The starting design is a small helical protein aimed at a DUF3592 domain-containing protein from Bacteroides reticulotermitis.

Target: MKNIYKWTPIILLSGVILAFALKNTYYNIILKKRGTCVKAKVFNVYRAGRKGTMNIEYEFKVNDITYTNSDMGSDEVGDTISVVYLPNDPTINRPSNILHIDCNNHK

Starting binder: MSEEDKIAFILLLSLVEAVIELFEDNASPDEELYNTIVSFFELIAEINPEFRDIIEKLIKRQNKRTRRRDIIEDLEDIAEKLEEELE

Modelled complex:
Amino acid sequence: MKNIYKWTPIILLSGVILAFALKNTYYNIILKKRGTCVKAKVFNVYRAGRKGTMNIEYEFKVNDITYTNSDMGSDEVGDTISVVYLPNDPTINRPSNILHIDCNNHK
Amino acid sequence: MSEEDKIAFILLLSLVEAVIELFEDNASPDEELYNTIVSFFELIAEINPEFRDIIEKLIKRQNKRTRRRDIIEDLEDIAEKLEEELE
């Protein structure tokens, strides 16, 4: 039975990863359907992961509350980007280009 | 290293890489995801002592570290150590 217990946490971790991947997909869909565009300022950039993928950190304001997040991107510090956020929970947000949303024609 | 241990290391490496992708493709910071991942790594280390040294850095950061880049860095370190064990 020792070998069965060795595999159990690895299998459970696989299920957790799947659950969070579905959650991320759901939020991307809702951001596309109900999201609101806002201008955000890039305040930091860094490389992460084995491939050295460029990441940006950005900030924006909703009703005088500042929200920050990070995502993949090649923008530079000081750049302004478009971000789509959920009005009911602006902590859920992503850059519009990752969602393939044109904020010039979006609410 | 036994054949079963090698398979377990390969599977764990694949899962760590998948977790890194989740943190890179996160629509928002997710403290819940971080805490959940740490809990499962603690369980893995408890049941499989051979993995404890590899994932020690992530376990020691139980002070609710929420910066995504720091979490990704810790996971990359784990992946590197797993690859060394398979070499």

The binder's first two helices lie along a largely hydrophobic target helix, from Trp7 to Phe20. The loop between them meets the target's Asn93 and Arg94, while the binder's fourth helix reaches the target's Tyr46 and Arg50. All structures and binding changes here are computer predictions, not observations.

## Design 1

Q: What does D30N do?

A: The predicted effect is negative. The binder's Asp30 forms a salt bridge with the target's Lys23, which neutral asparagine cannot keep. That may be the cost, though the variant's placement is uncertain.

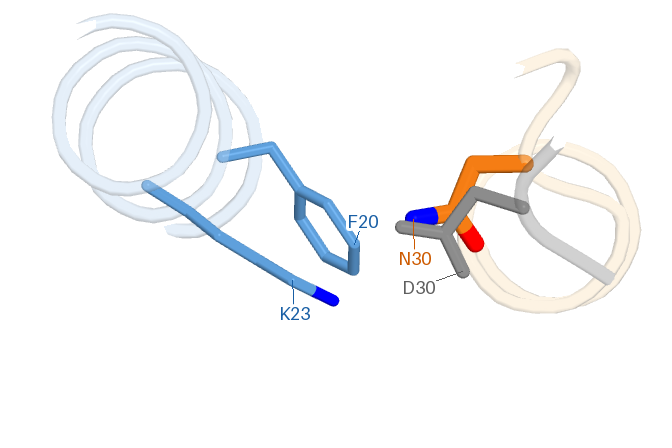
D30N, overlaid on the earlier pose near Phe20 and Lys23, with the old side chain gray, the new orange and target residues blue. Dashes in these pictures mark polar contacts in a single prediction; the text goes by what most predictions agree on, which may be fewer bonds.

## Design 2

Q: How does T36E fare?

A: It underperforms in silico. The binder's Thr36 rests against the target's Val16. No reliable pose emerges for glutamate, whose charge may suit that greasy surface poorly.

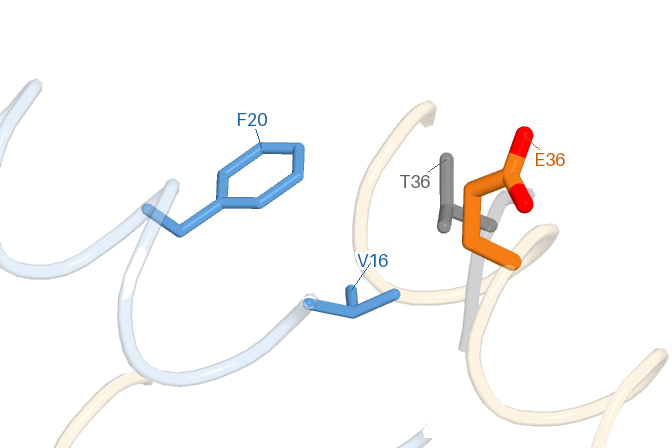
T36E beside the target's Val16 and Phe20.

## Design 3

Q: What comes of L22M+E32Y?

A: Predicted affinity is lower. The binder's Leu22 covers the target's Ile17, Phe20 and Ala21, and its Glu32 pairs with the target's Lys23. Altered packing or the missing charge could be responsible; the new contacts are unresolved.

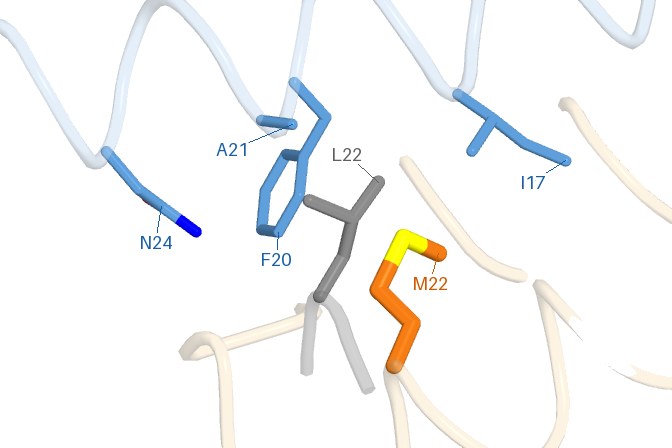
L22M among the target's Ile17, Phe20, Ala21 and Asn24.

## Design 4

Q: And D5M+I44G?

A: This design is predicted to bind more weakly. The swaps remove a salt bridge to the target's Lys6 and a side chain touching its Pro9. Glycine may also loosen the binder's helix, but there is no dependable structure to check.

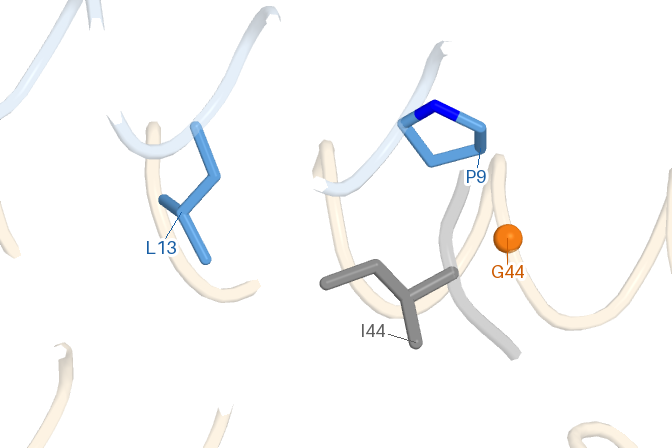
I44G near the target's Pro9 and Leu13.

## Design 5

Q: Where does D25N+I47V lead?

A: It outperforms the start by a wide margin in silico and becomes the current lead. The binder's Asn25 only grazes the target's Asn24 and Arg94, where aspartate made a backbone hydrogen bond and a salt bridge, respectively. The binder's Val47 keeps isoleucine's contacts with the target's Tyr5 and Pro9 and adds Lys6. The smaller side chain may seat closer, although this pair alone cannot assign credit.

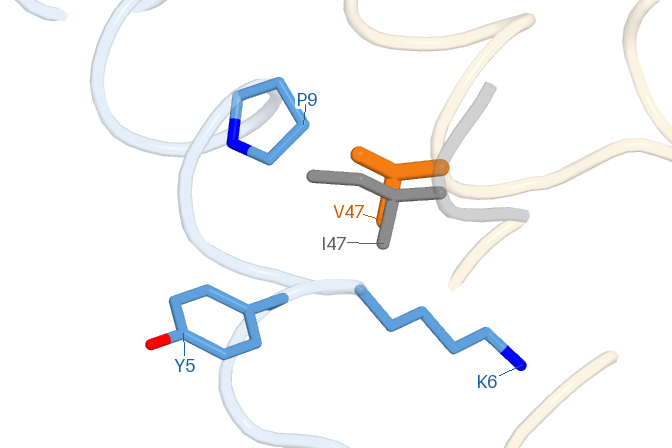
I47V against the target's Tyr5, Lys6 and Pro9.

## Design 6

Q: What happens with F41L?

A: Predicted affinity is far lower. The binder's Phe41 only brushes the target's Leu13, and the leucine variant has no trustworthy pose. So light a contact does not explain the drop; perhaps the ring supports the binder's fold.

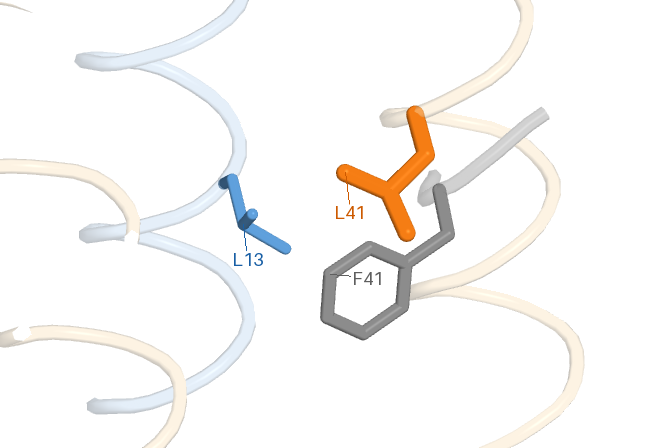
F41L near the target's Leu13.

## Design 7

Q: How does F40L+L43K compare?

A: It falls far below the current lead in silico. The binder's Phe40 spans the target's Leu12, Leu13 and Val16, and its Leu43 touches the target's Pro9. Less hydrophobic coverage is a plausible cause, but the placement is unclear and neither swap is isolated.

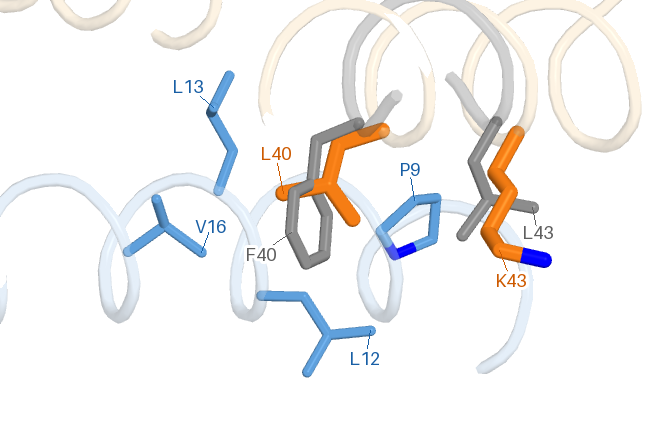
F40L+L43K facing the target's Pro9, Leu12, Leu13 and Val16.

## Design 8

Q: What about L11M+A27L?

A: The predicted effect is strongly negative. The binder's Leu11 leans on the target's Trp7, while its Ala27 touches the target's Arg94 and bonds backbone to backbone with Asn93. With no settled pose afterward, either site could be at fault.

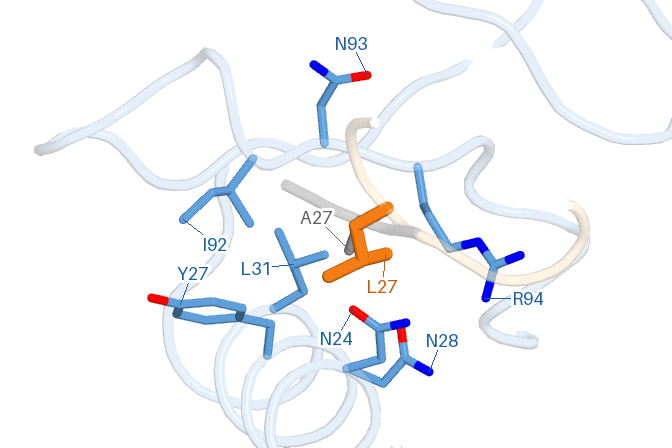
A27L near the target's Asn24, Asn93 and Arg94.

## Design 9

Q: What does L33F change?

A: The design is predicted to bind much more weakly. Both side chains contact the target's Phe20, but the binder's neighboring loop now loses its hold on the target's Tyr27, Thr91 and Asn93. The bulkier ring probably displaces it.

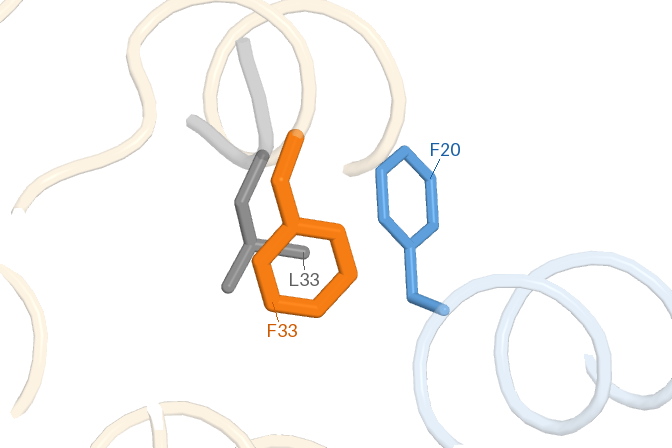
L33F against the target's Phe20.

## Design 10

Q: How does V47I turn out?

A: It underperforms badly in silico. Restored isoleucine still touches the target's Tyr5 and Pro9 but misses Lys6, and the binder's distant loop loses the target's Thr91 and Asn93. This single reversal shows that valine matters in the current lead, perhaps because one extra carbon shifts the whole binder.

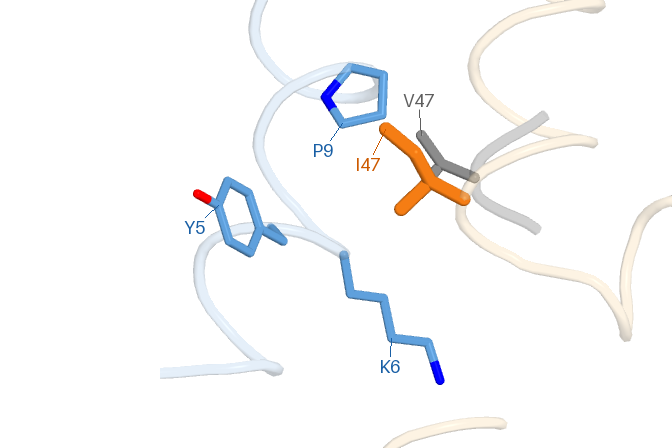
V47I beside the target's Tyr5, Lys6 and Pro9.

## Design 11

Q: What follows from P29F+F40Q?

A: Predicted affinity is lower. The binder's Pro29 sits on the target's Thr91, whereas phenylalanine merely skims Asn69. The binder's Gln40 retains the target's Leu13 and Val16 but drops Leu12, and its Ile44 leaves the target's Ile10. Thinner packing at either site could account for this.

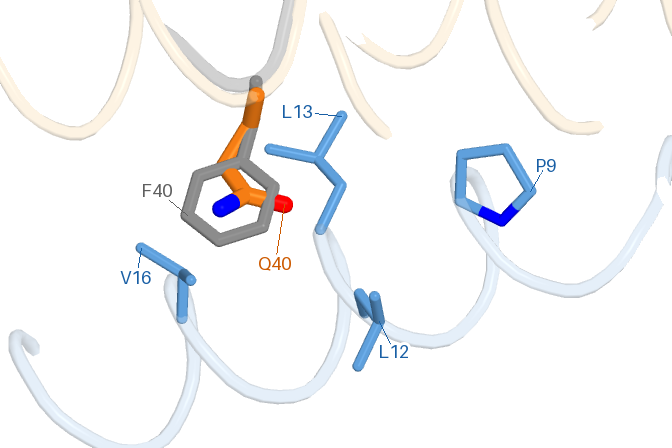
F40Q over the target's Pro9, Leu12, Leu13 and Val16.

## Design 12

Q: And E4M+R68M?

A: The predicted effect is sharply negative. The binder's Glu4 lies against the target's Trp7, and its Arg68 hydrogen-bonds to the target's Asn69 and Ser70. Methionine cannot donate those bonds, a possible cause, though the pose is too uncertain to separate the swaps.

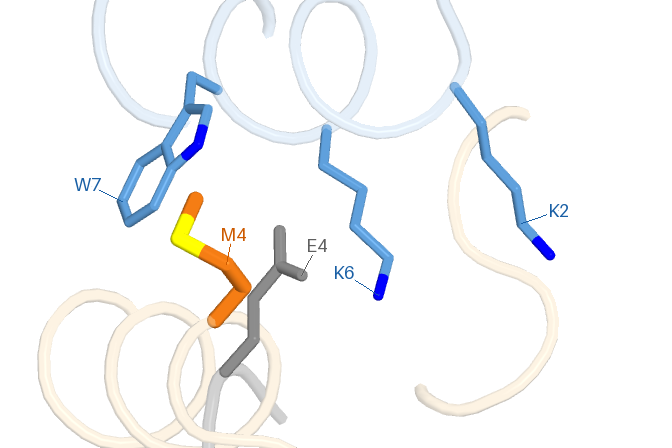
E4M near the target's Lys2, Lys6 and Trp7.

## Design 13

Q: What is the result of N26D+E83A?

A: Much weaker binding is predicted, without a clear pose. The binder's Asn26 has only glancing contact with the target's Asn24 and Asn69, while its Glu83 forms a salt bridge with the target's Arg50. Removing that bridge or adding charge to the loop could each hurt.

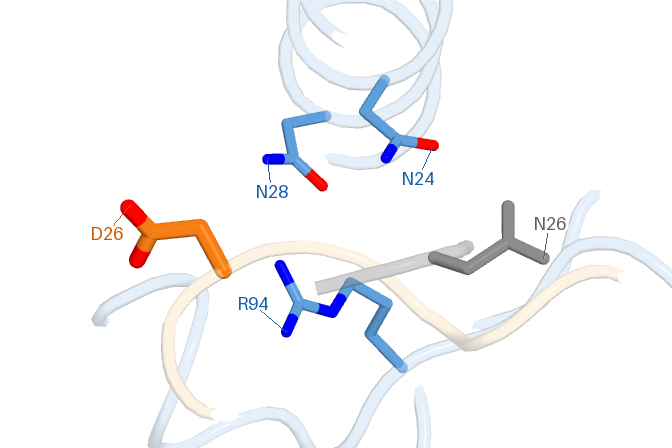
N26D, overlaid on the earlier pose, near the target's Asn24, Asn28 and Arg94.

## Design 14

Q: What does A27N do?

A: It is predicted to bind much more tightly and becomes the current lead. Like alanine, the binder's Asn27 touches the target's Arg94 and bonds to the backbone of Asn93. It adds hydrogen bonds to the target's Asn24 and Asn28. An amide both donates and accepts such bonds, which likely suits this polar patch and outweighs a lost contact between the binder's Ser28 and the target's Tyr27.

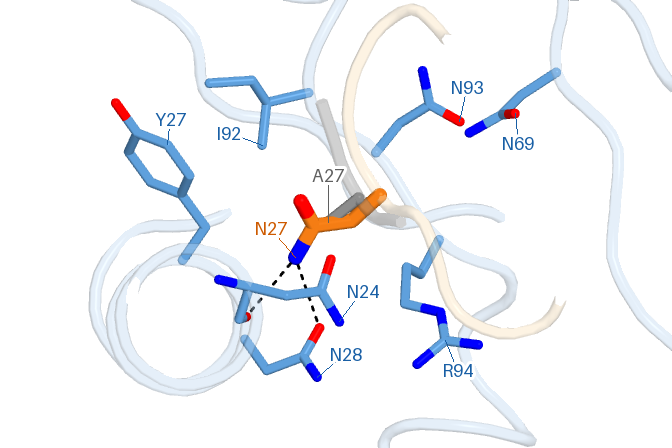
A27N among the target's Asn24, Asn28, Asn93 and Arg94.

## Design 15

Q: How does N26G fare?

A: Predicted affinity is much lower. Neither asparagine nor glycine does more than brush the target, yet the binder's neighboring Asn25 and Asn27 both lose hydrogen bonds to the target's Asn24. Asn26 may hold the loop in a shape that flexible glycine cannot maintain.

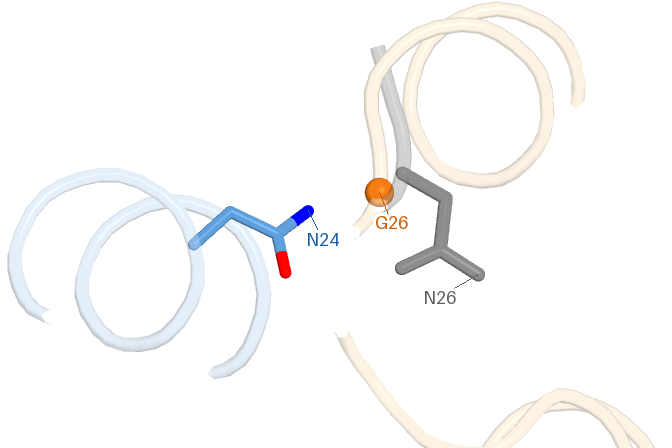
N26G near the target's Asn24.

## Design 16

Q: What comes of N25E+S28L?

A: It greatly underperforms in silico. The binder's Leu28 packs against the target's Phe20, Lys23, Tyr27 and Ile92, where serine had little contact. However, the binder's Glu25 lacks asparagine's backbone bond to the target's Asn24, and its Asn27 also loses bonds there. Added packing apparently cannot repay a disturbed polar network, whichever swap disturbs it.

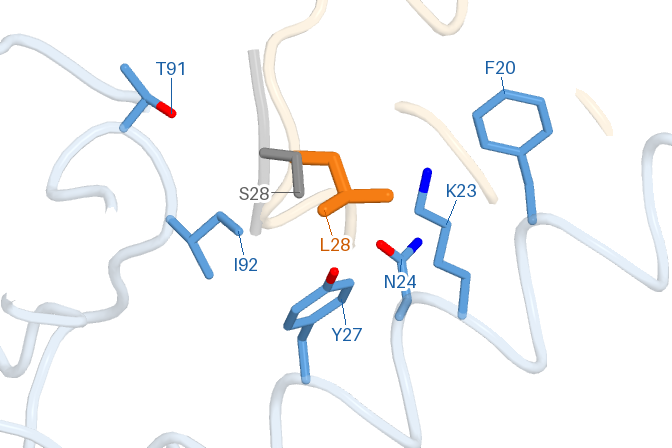
S28L among the target's Phe20, Lys23, Tyr27 and Ile92.

## Design 17

Q: What happens with A8Q+L43E?

A: The predicted effect is positive, and this becomes the current lead. The binder's Ala8 touches only the target's Trp7; glutamine also reaches Ile10 and hydrogen-bonds to Lys2. The binder's Glu43 meets the target's Pro9 as leucine did. Meanwhile the binder's Glu4 gains the target's Met1, and its Asp5 and Glu50 trade the target's Lys6 for Lys2. A closer grip on the target's N-terminus may explain the gain, though neither swap is tested alone.

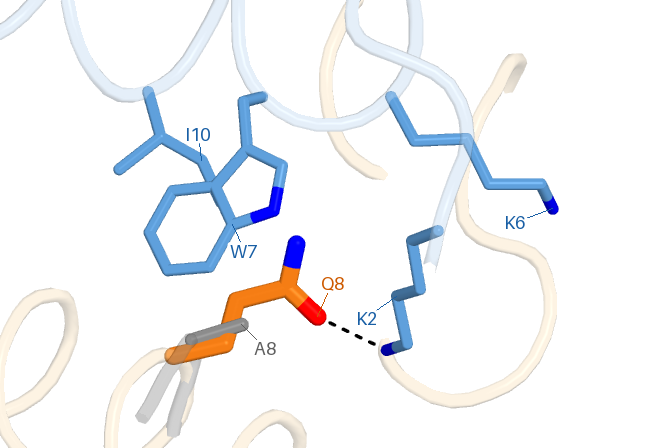
A8Q beside the target's Lys2, Lys6, Trp7 and Ile10.

## What the predictions favor

The best design overall carries A8Q+D25N+A27N+L43E+I47V. It far outperforms the start in silico, and its interface is modelled with confidence.

Final binder: MSEEDKIQFILLLSLVEAVIELFENNNSPDEELYNTIVSFFEEIAEVNPEFRDIIEKLIKRQNKRTRRRDIIEDLEDIAEKLEEELE

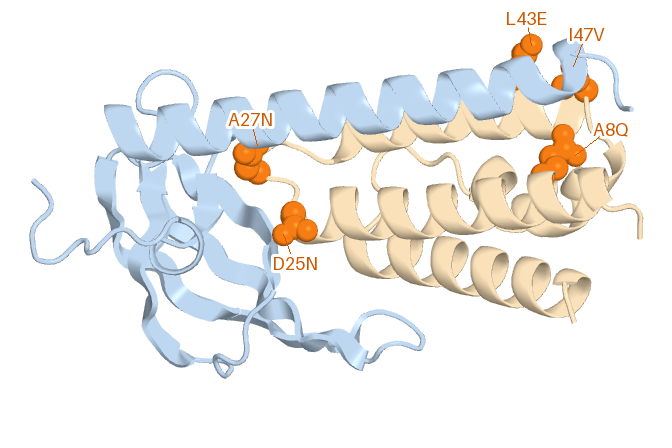
The final complex, with the target pale blue, the binder pale orange and side chains changed from the start as orange spheres.

Along the target's helix, the predictions favor hydrophobic cover from the binder's Leu11, Leu15, Leu22, Phe40 and Ile44, although these are not tested singly. Size matters nearby: the binder does better with valine than isoleucine at 47, leucine than phenylalanine at 33, and phenylalanine than leucine at 41.

At the polar patch around the target's Asn24, the predictions favor asparagine at binder position 27, supported by Asn25 and Asn26. Around the edges, the best design offers acidic side chains to the target's Lys2, Lys23 and Arg50, Gln8 to its Lys2, and Arg68 to its Asn69 and Ser70.

The predictions argue against glutamate at binder position 36, neutralizing the binder's Asp30, and glycine at its position 26. Bulk in or beside the binder's loop also calls for caution, since extra contact there can come with lost hydrogen bonds.